Researcher: The binder covers a helical face of a four-helix bundle protein, where leucines, alanines and tyrosines lie among polar and charged side chains. The binder is a 65-residue minibinder with two helices joined by a loop.

Target: MGNFNNRFGFENLEVYQLALDMTAEIYRVTAAFPKTEQYRLSDQICRAATSIALNIAEGRGRGTDKDFCRFLHNARGSLLEALAGLQIAVRLGFLEASAYEALNDHAGRLNAKINALISTLKQD

Starting design: DELIEEVREWLSAFRKLREILEAFLARAEAEGSPEAAASTAQQLRRVDERIESLEERLRRLEANQ

Computed backbone of the complex, before any changes:
């Protein structure tokens, strides 16, 4: 029927909460980046991180599984963009490898939950 | 009921995102990054629209209790 999002409301909120935790962590680590032109990288990473949460929330409000899946794929794209920026930051010496490893582990958990939601939507 | 609680939890989650975005906007303005400030302000508007929508939905649900 038309109540798919209500059935997955709790799971969607859990994925959104995990995205928020990652976004807050990314905001904190990028605050330590050098203030020179590297703030452009910080902006890129932070914007990608907030887009993960926004795409999950936007998809939650859609009335069809197809639209929700589209937003979840967009969220995954934003997650990869944030990780790519963090990898660049490590190579430039702005971010410690251990801090990146923690964020990468968080991203792995988030990616797994996004994939599980996508898989559930395709099985309906 | 569970629907009212779900809306309250989503509203709380969006308010947390708003706090993060406000902090990033302040940082972008302090660093003199007009592109970052404009981008963050746009994300804040999207979040504020969602918060307003959820607040209205919550008011309707509570009025029907």
């Amino acid at each position: 029927m038309g109540n798919f999002n209500n059935r997955f409301g709790f799971e969607n909120l859990e994925v959104y909460q995990l995205a928020l935790d990652m976004t807050a962590e990314i905001y904190r680590v990028t605050a330590a980046f050098p203030k020179t032109e590297q703030y452009r990288l910080s902006d890129q990473i932070c914007r990608a991180a907030t887009s993960i949460a926004l795409n999950i929330a936007e998809g939650r409000g859609r009335g069809t599984d197809k639209d929700f899946c589209r937003f979840l794929h967009n969220a995954r794209g934003s997650l990869l963009e944030a990780l790519a920026g963090l990898q660049i930051a490590v190579r430039l010496g702005f971010l410690e490898a251990s801090a990146y490893e923690a964020l990468n582990d968080h991203a792995g958990r988030l990616n797994a939950k996004i994939n599980a939601l996508i898989s559930t939507l395709k099985q309906d | 009921d569970e629907l009212i609680e779900e809306v309250r939890e989503w509203l709380s989650a969006f308010r947390k995102l708003r706090e993060i975005l406000e902090a990033f906007l302040a940082r972008a303005e302090a660093e003199g990054s007009p592109e970052a400030a404009a981008s963050t302000a746009q994300q804040l508007r999207r979040v504020d629209e969602r918060i307003e929508s959820l607040e209205e939905r919550l008011r309707r649900l509570e009025a029907n209790q």

Modeller: All structures and binding changes here are computed, not measured. Substitutions are always in the binder, and each round is compared with the working design, the best one so far.

Researcher: The first round combines W10N, K16A and Q43S. On helix 1, W10 lies against target N12, L13, Y16, A57 and R60, and K16 grazes target L20. On helix 2, Q43 hydrogen-bonds to target T50. I'm deciding whether to order this variant: better or worse?

Modeller: Much worse; predicted binding drops, and no reliable pose emerges. Losing the broad tryptophan ring is a plausible cause, though all three side chains shrink together.

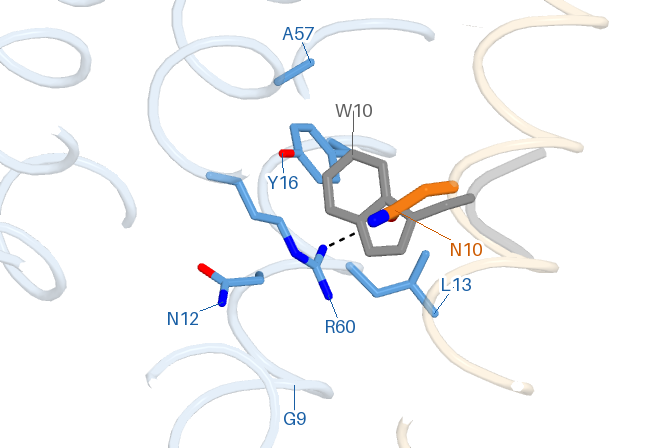
W10N beside target L13, Y16 and R60, with the old side chain gray, the new one orange and target residues blue. In every panel, a dashed line is a polar contact in that particular model; only those that persist from model to model count as bonds in the text.

Researcher: A23 and F24 touch target Y27, F24 also reaches target D43 and C46, and E35 has no lasting partner. Briefly: A23I, F24M, E35R and binding?

Modeller: They impair it, by prediction. M24 sits against target C46 and T50 instead, while binder R27 loses its hydrogen bonds to target T30 and the Y27 backbone. That disturbance may explain the drop.

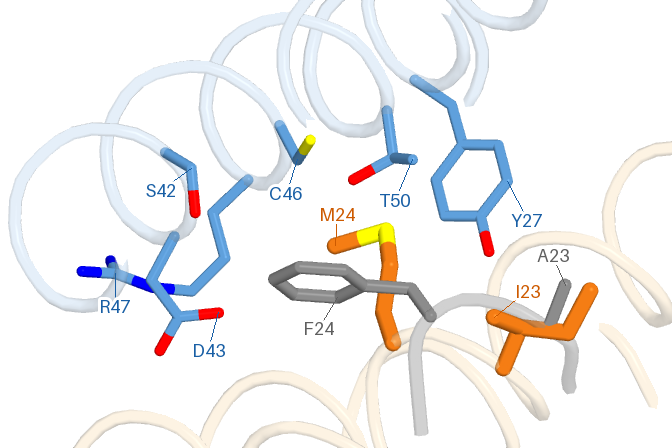
F24M and A23I near target Y27, C46 and T50.

Researcher: A13 rests on target Y16, and Q43 touches target L54 as well as T50. True or false: A13M with Q43Y strengthens binding.

Modeller: False; modelled binding gets weaker. M13 adds target Q17 and L20, and Y43 trades the T50 hydrogen bond for one to the target R47 backbone. Binder A23 and R27 lose contacts with target Y27, so the extra bulk may shift the binder.

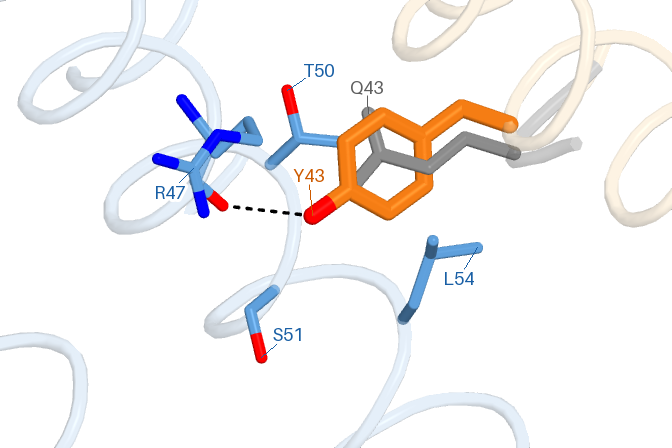
Q43Y among target R47, T50 and L54.

Researcher: L17 nestles against target L20, A53 and L54, F24 against target Y27 and C46, and A36 against target D43. How would L17V, F24M and A36L change the interaction?

Modeller: They would be expected to weaken it greatly, leaving no dependable pose. Valine may underfill the hydrophobic patch, or leucine may crowd the aspartate.

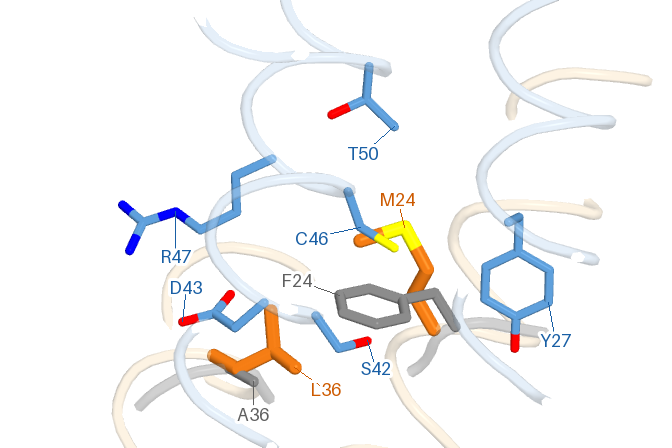
F24M and A36L near target Y27, D43 and C46.

Researcher: Next are E9D, A13V and E35R. E9 touches target L13, A13 touches target Y16, and E35 has no partner. Better or worse?

Modeller: Worse; computed binding drops. D9 keeps its contact and V13 adds target L20, but R35 sits near target R40, and binder F24 leaves target D43. Repulsion between the arginines may contribute.

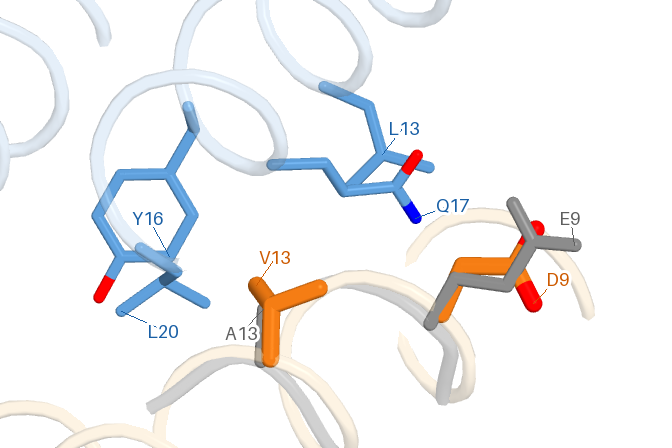
A13V and E9D beside target L13, Y16 and L20.

Researcher: K16 only brushes target L20, L17 meets target L20, A53 and L54, and F24 meets target Y27, D43 and C46. K16R, L17F, F24Y and binding?

Modeller: They improve it in the prediction, making this the working design. R16 lies on target L20, hydrogen-bonds to Q17 and forms a salt bridge with D21. F17 adds target T50, while Y24 keeps target Y27 and C46. Fuller packing and the new polar links could both help.

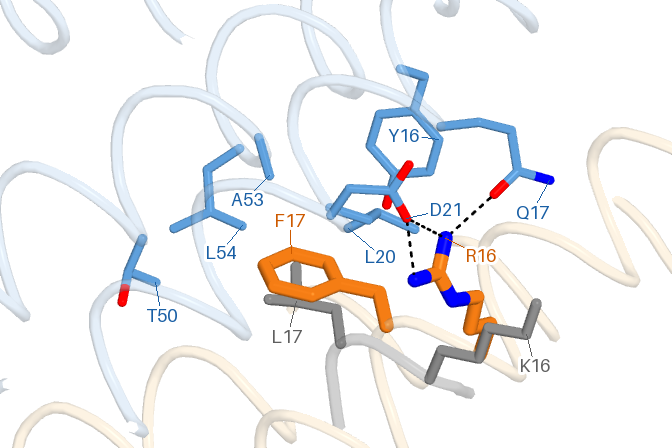
L17F and K16R with target Q17, L20, D21, T50, A53 and L54.

Researcher: E6 forms a salt bridge with target R60, E9 touches target L13, and I20 touches target A24 and Y27. True or false: E6R, E9Q and I20V strengthen binding.

Modeller: False; predicted binding gets far weaker. Q9 and V20 keep those neighbours, but R6 only skims the target around F8 and G9. Reversing a charge that paired with an arginine is the likeliest culprit.

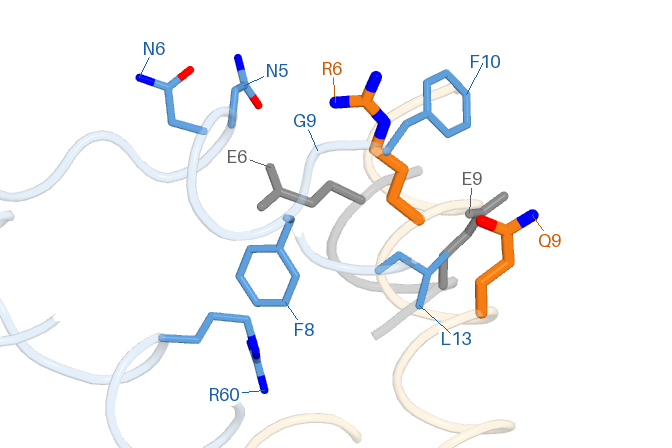
E6R and E9Q near target G9, L13 and R60.

Researcher: R16 engages target Q17, L20 and D21. R27 hydrogen-bonds to target T30, S42 and the Y27 backbone. What would R16F and R27Q do?

Modeller: They would weaken it sharply in the model, with no trustworthy pose. Glutamine is shorter than arginine and may not span those partners, although the loss of R16 could matter too.

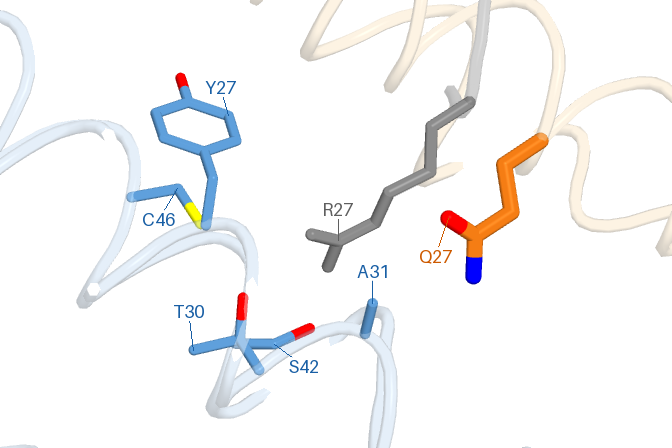
R27Q beside target Y27, T30 and S42.

Researcher: E9 lies on target L13, Y24 on target Y27 and C46, and helix 2's R57 is near the like-charged target R60. Would E9M, Y24W and R57Y bind better or worse?

Modeller: Far worse, by prediction. M9 and W24 keep the same neighbours and Y57 finds target F4, while binder S33, in the loop, loses a hydrogen bond to target D43. Tryptophan may be too bulky here, but the contacts hardly explain so large a fall.

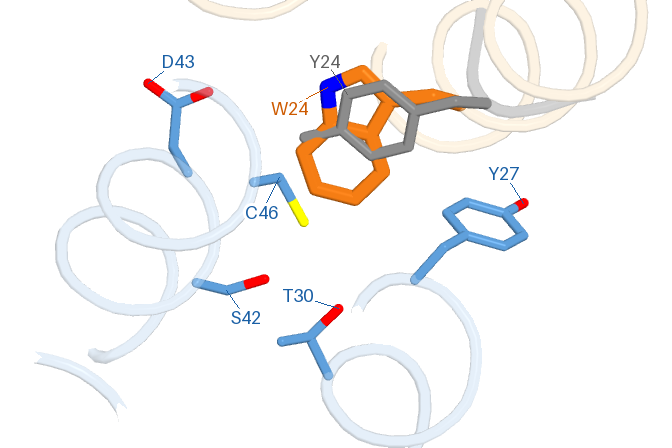
Y24W near target Y27, D43 and C46.

Researcher: F17 sits among target L20, T50, A53 and L54. A36 just reaches target D43, and R50 grazes target A57 and E58. Briefly: F17Y, A36N and R50K?

Modeller: They badly impair predicted binding, and the pose is uncertain. Tyrosine may bury a hydroxyl in a mostly nonpolar patch, a cost I can't separate from the other substitutions.

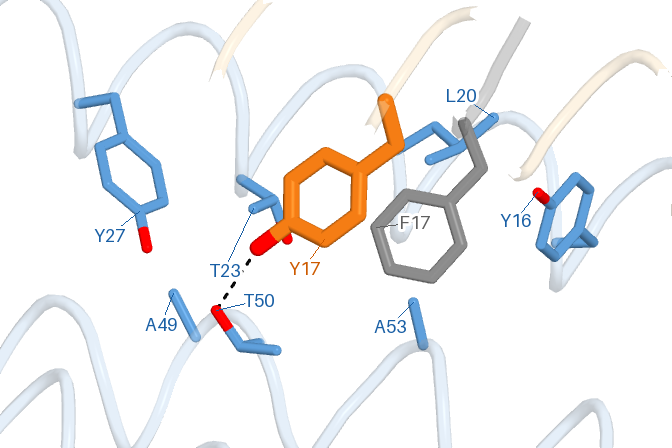
F17Y among target L20, T50 and A53.

Researcher: W10 covers target N12, L13, Y16 and R60, R16 pairs with target D21, and R46 brushes target L54 and E58. True or false: W10L, R16E and R46E strengthen binding.

Modeller: False; it is predicted to be much weaker, with no credible pose. Leucine offers less surface than tryptophan, and both glutamates would probably face acidic target residues.

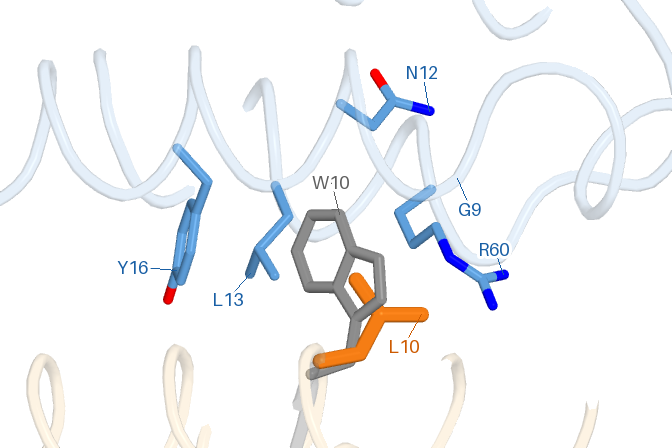
W10L, laid onto the earlier design's pose, beside target L13, Y16 and R60.

Researcher: E6 pairs with target R60, and R57 sits near that same arginine. How would E6N and R57D change things?

Modeller: They would weaken modelled binding considerably. N6 touches target F8, and D57 finds no steady partner. Removing the like charge apparently cannot offset losing the salt bridge.

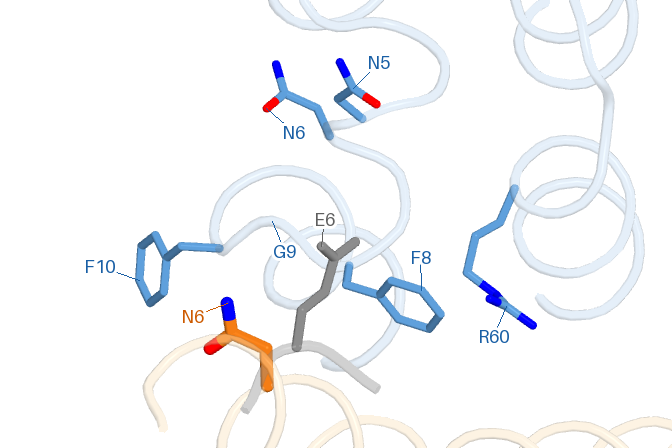
E6N near target F8, G9 and R60.

Researcher: E5 has no regular contact, A13 rests on target Y16, and E31 forms a salt bridge with target K35. Is E5Y, A13E and E31L a better or worse variant to order?

Modeller: Worse; expected binding drops. Y5 stays free, E13 hydrogen-bonds to target Q17, and L31 lies on target K35 and Y39. The salt bridge goes, as does binder S33's bond to target D43. Position 13 may also simply suit a small residue.

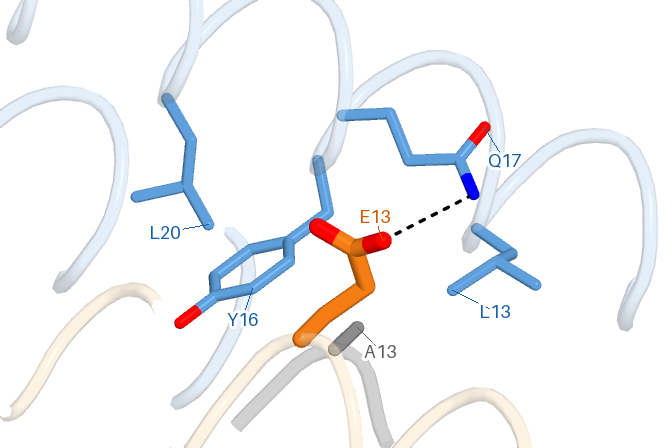
A13E beside target L13, Y16 and Q17.

Researcher: R27 bonds to target Y27, T30 and S42, E31 pairs with target K35, and Q43 touches target T50 and L54. R27F, E31W, Q43Y and binding?

Modeller: They impair it severely in the prediction, and no pose is convincing. Three flexible polar side chains become aromatic, and phenylalanine cannot replace arginine's hydrogen bonds, which may be part of the reason.

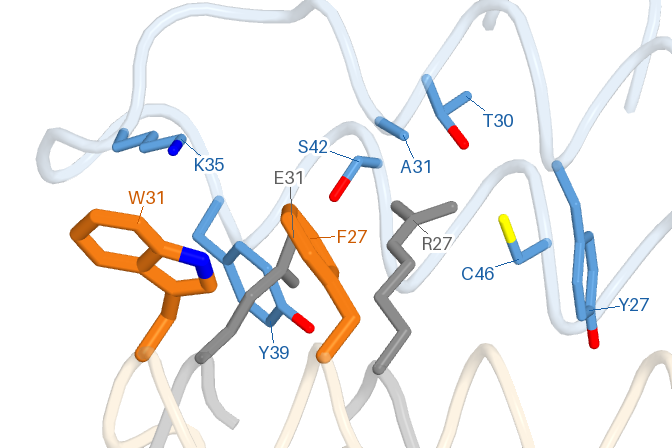
R27F and E31W near target Y27, T30, K35 and Y39.

Researcher: R16 engages target Q17, L20 and D21, Y24 touches target Y27 and C46, and R50 skims target A57 and E58. True or false: R16Y, Y24L and R50F strengthen binding.

Modeller: True, predicted binding improves greatly, and this becomes the working design. Y16 lies on target L20, L24 keeps tyrosine's neighbours, and F50 settles on target A57 and E58. Binder A23 and R27 now pack against target Y27. The salt bridges from binder positions 6, 16 and 31 vanish, so better nonpolar fit probably outweighs them, though no substitution can take sole credit.

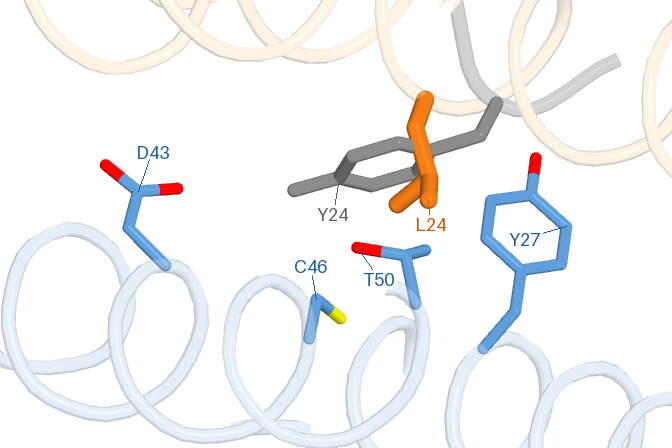
Y24L beside target Y27 and C46.

Researcher: A13 touches target Y16, binder Y16 touches target L20, and S33 hydrogen-bonds to target D43. What would A13L, Y16R and S33D do?

Modeller: They would be expected to weaken it greatly. L13 adds target L20 and R16 regains target D21, but D33 has no partner, and binder R27 loses its bond to the target backbone. Crowding at 13 or repulsion from target D43 could be responsible.

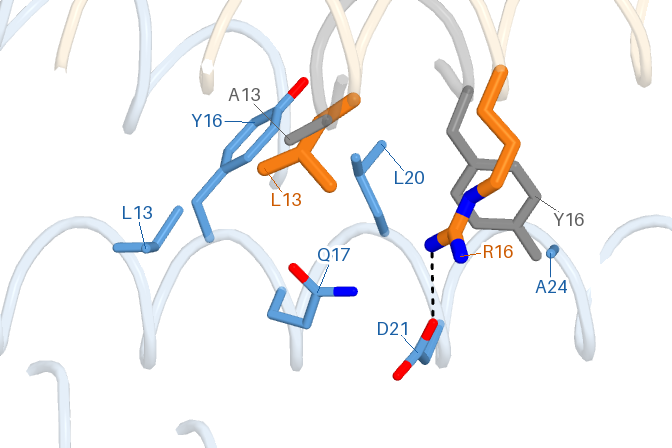
A13L and Y16R near target Y16, L20 and D21.

Researcher: On helix 2, S39 brushes target R47, while Q43 bonds to target T50 and touches L54. Are S39M and Q43F better or worse?

Modeller: Much worse; computed binding drops. M39 lies along target R47, and F43 touches target T50 and L54 without the hydrogen bond. Tyrosine and serine also appeared here in weaker variants, suggesting that glutamine's length and polarity both count.

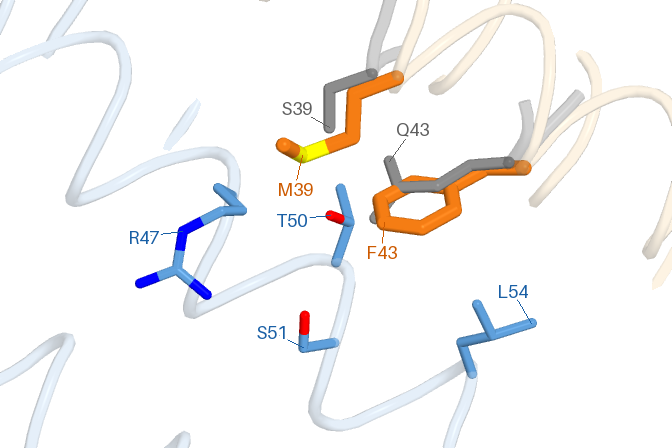
Q43F and S39M beside target R47, T50 and L54.

Researcher: R27 bonds to target Y27, T30 and S42, S33 to target D43, and Q43 to target T50. Briefly: R27W, S33F and Q43Y?

Modeller: They heavily impair predicted binding, with no reliable pose. Bulky rings likely fit poorly where polar side chains made hydrogen bonds.

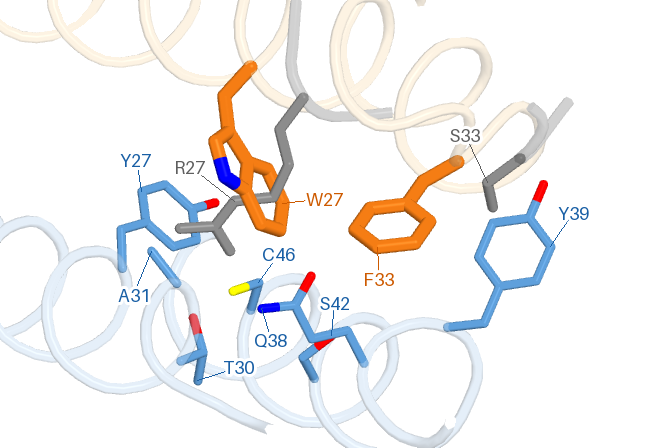
R27W and S33F near target Y27, T30, Y39 and S42.

Researcher: Early in helix 1, L3 makes no lasting contact, and F14 lies against target Y16 and A57. True or false: L3E and F14S strengthen binding.

Modeller: True, modelled binding improves, and both join the working design. E3 hydrogen-bonds to target N6 and S14 to target Y16, which binder F17 now also touches. The smaller serine may let that tyrosine settle between them, though E3 could contribute as well.

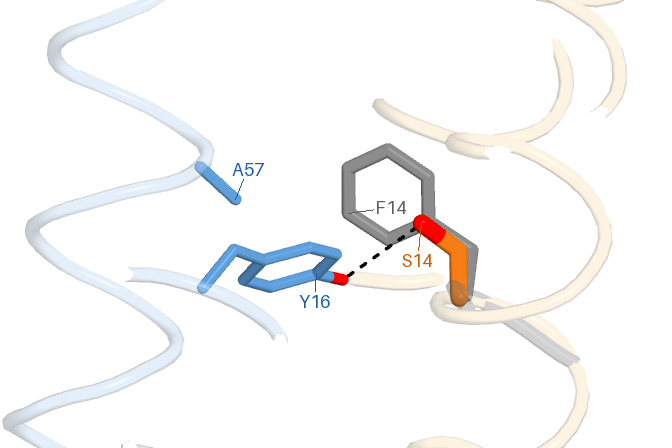
F14S beside target Y16 and A57.

Researcher: Which design is best overall?

Modeller: That one, with L3E, F14S, K16Y, L17F, F24L and R50F relative to the start. It is predicted to bind far better than the starting design, with a confidently modelled interface.

Final design: DEEIEEVREWLSASRYFREILEALLARAEAEGSPEAAASTAQQLRRVDEFIESLEERLRRLEANQ

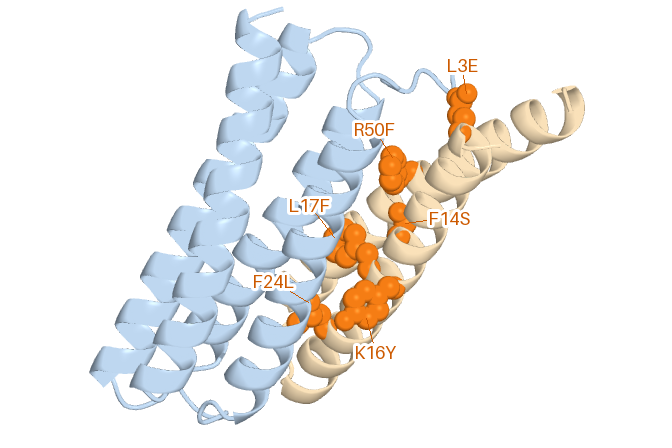
The final complex, with the target pale blue, the binder pale orange and side chains that differ from the start as orange spheres.

Researcher: So what does this target want from a binder?

Modeller: The predictions favor a hydrophobic stripe along helix 1: W10 over target L13 and Y16, F17 among target L20, A53 and L54, and L24 against target Y27 and C46. Binder Y16 on target L20 and F50 on target A57 flank it, and small residues suit positions 13 and 14.

Around the stripe they favor polar partners: E3 for target N6, E6 for target R60, R27 for target T30 and the Y27 backbone, S33 for target D43, and Q43 for target T50.

They disfavor shrinking W10, enlarging A13, replacing E6, R27 or Q43, and placing like charges together. Substitutions always came in groups, so each preference is an inference, and added contacts alone often fail to improve predicted binding.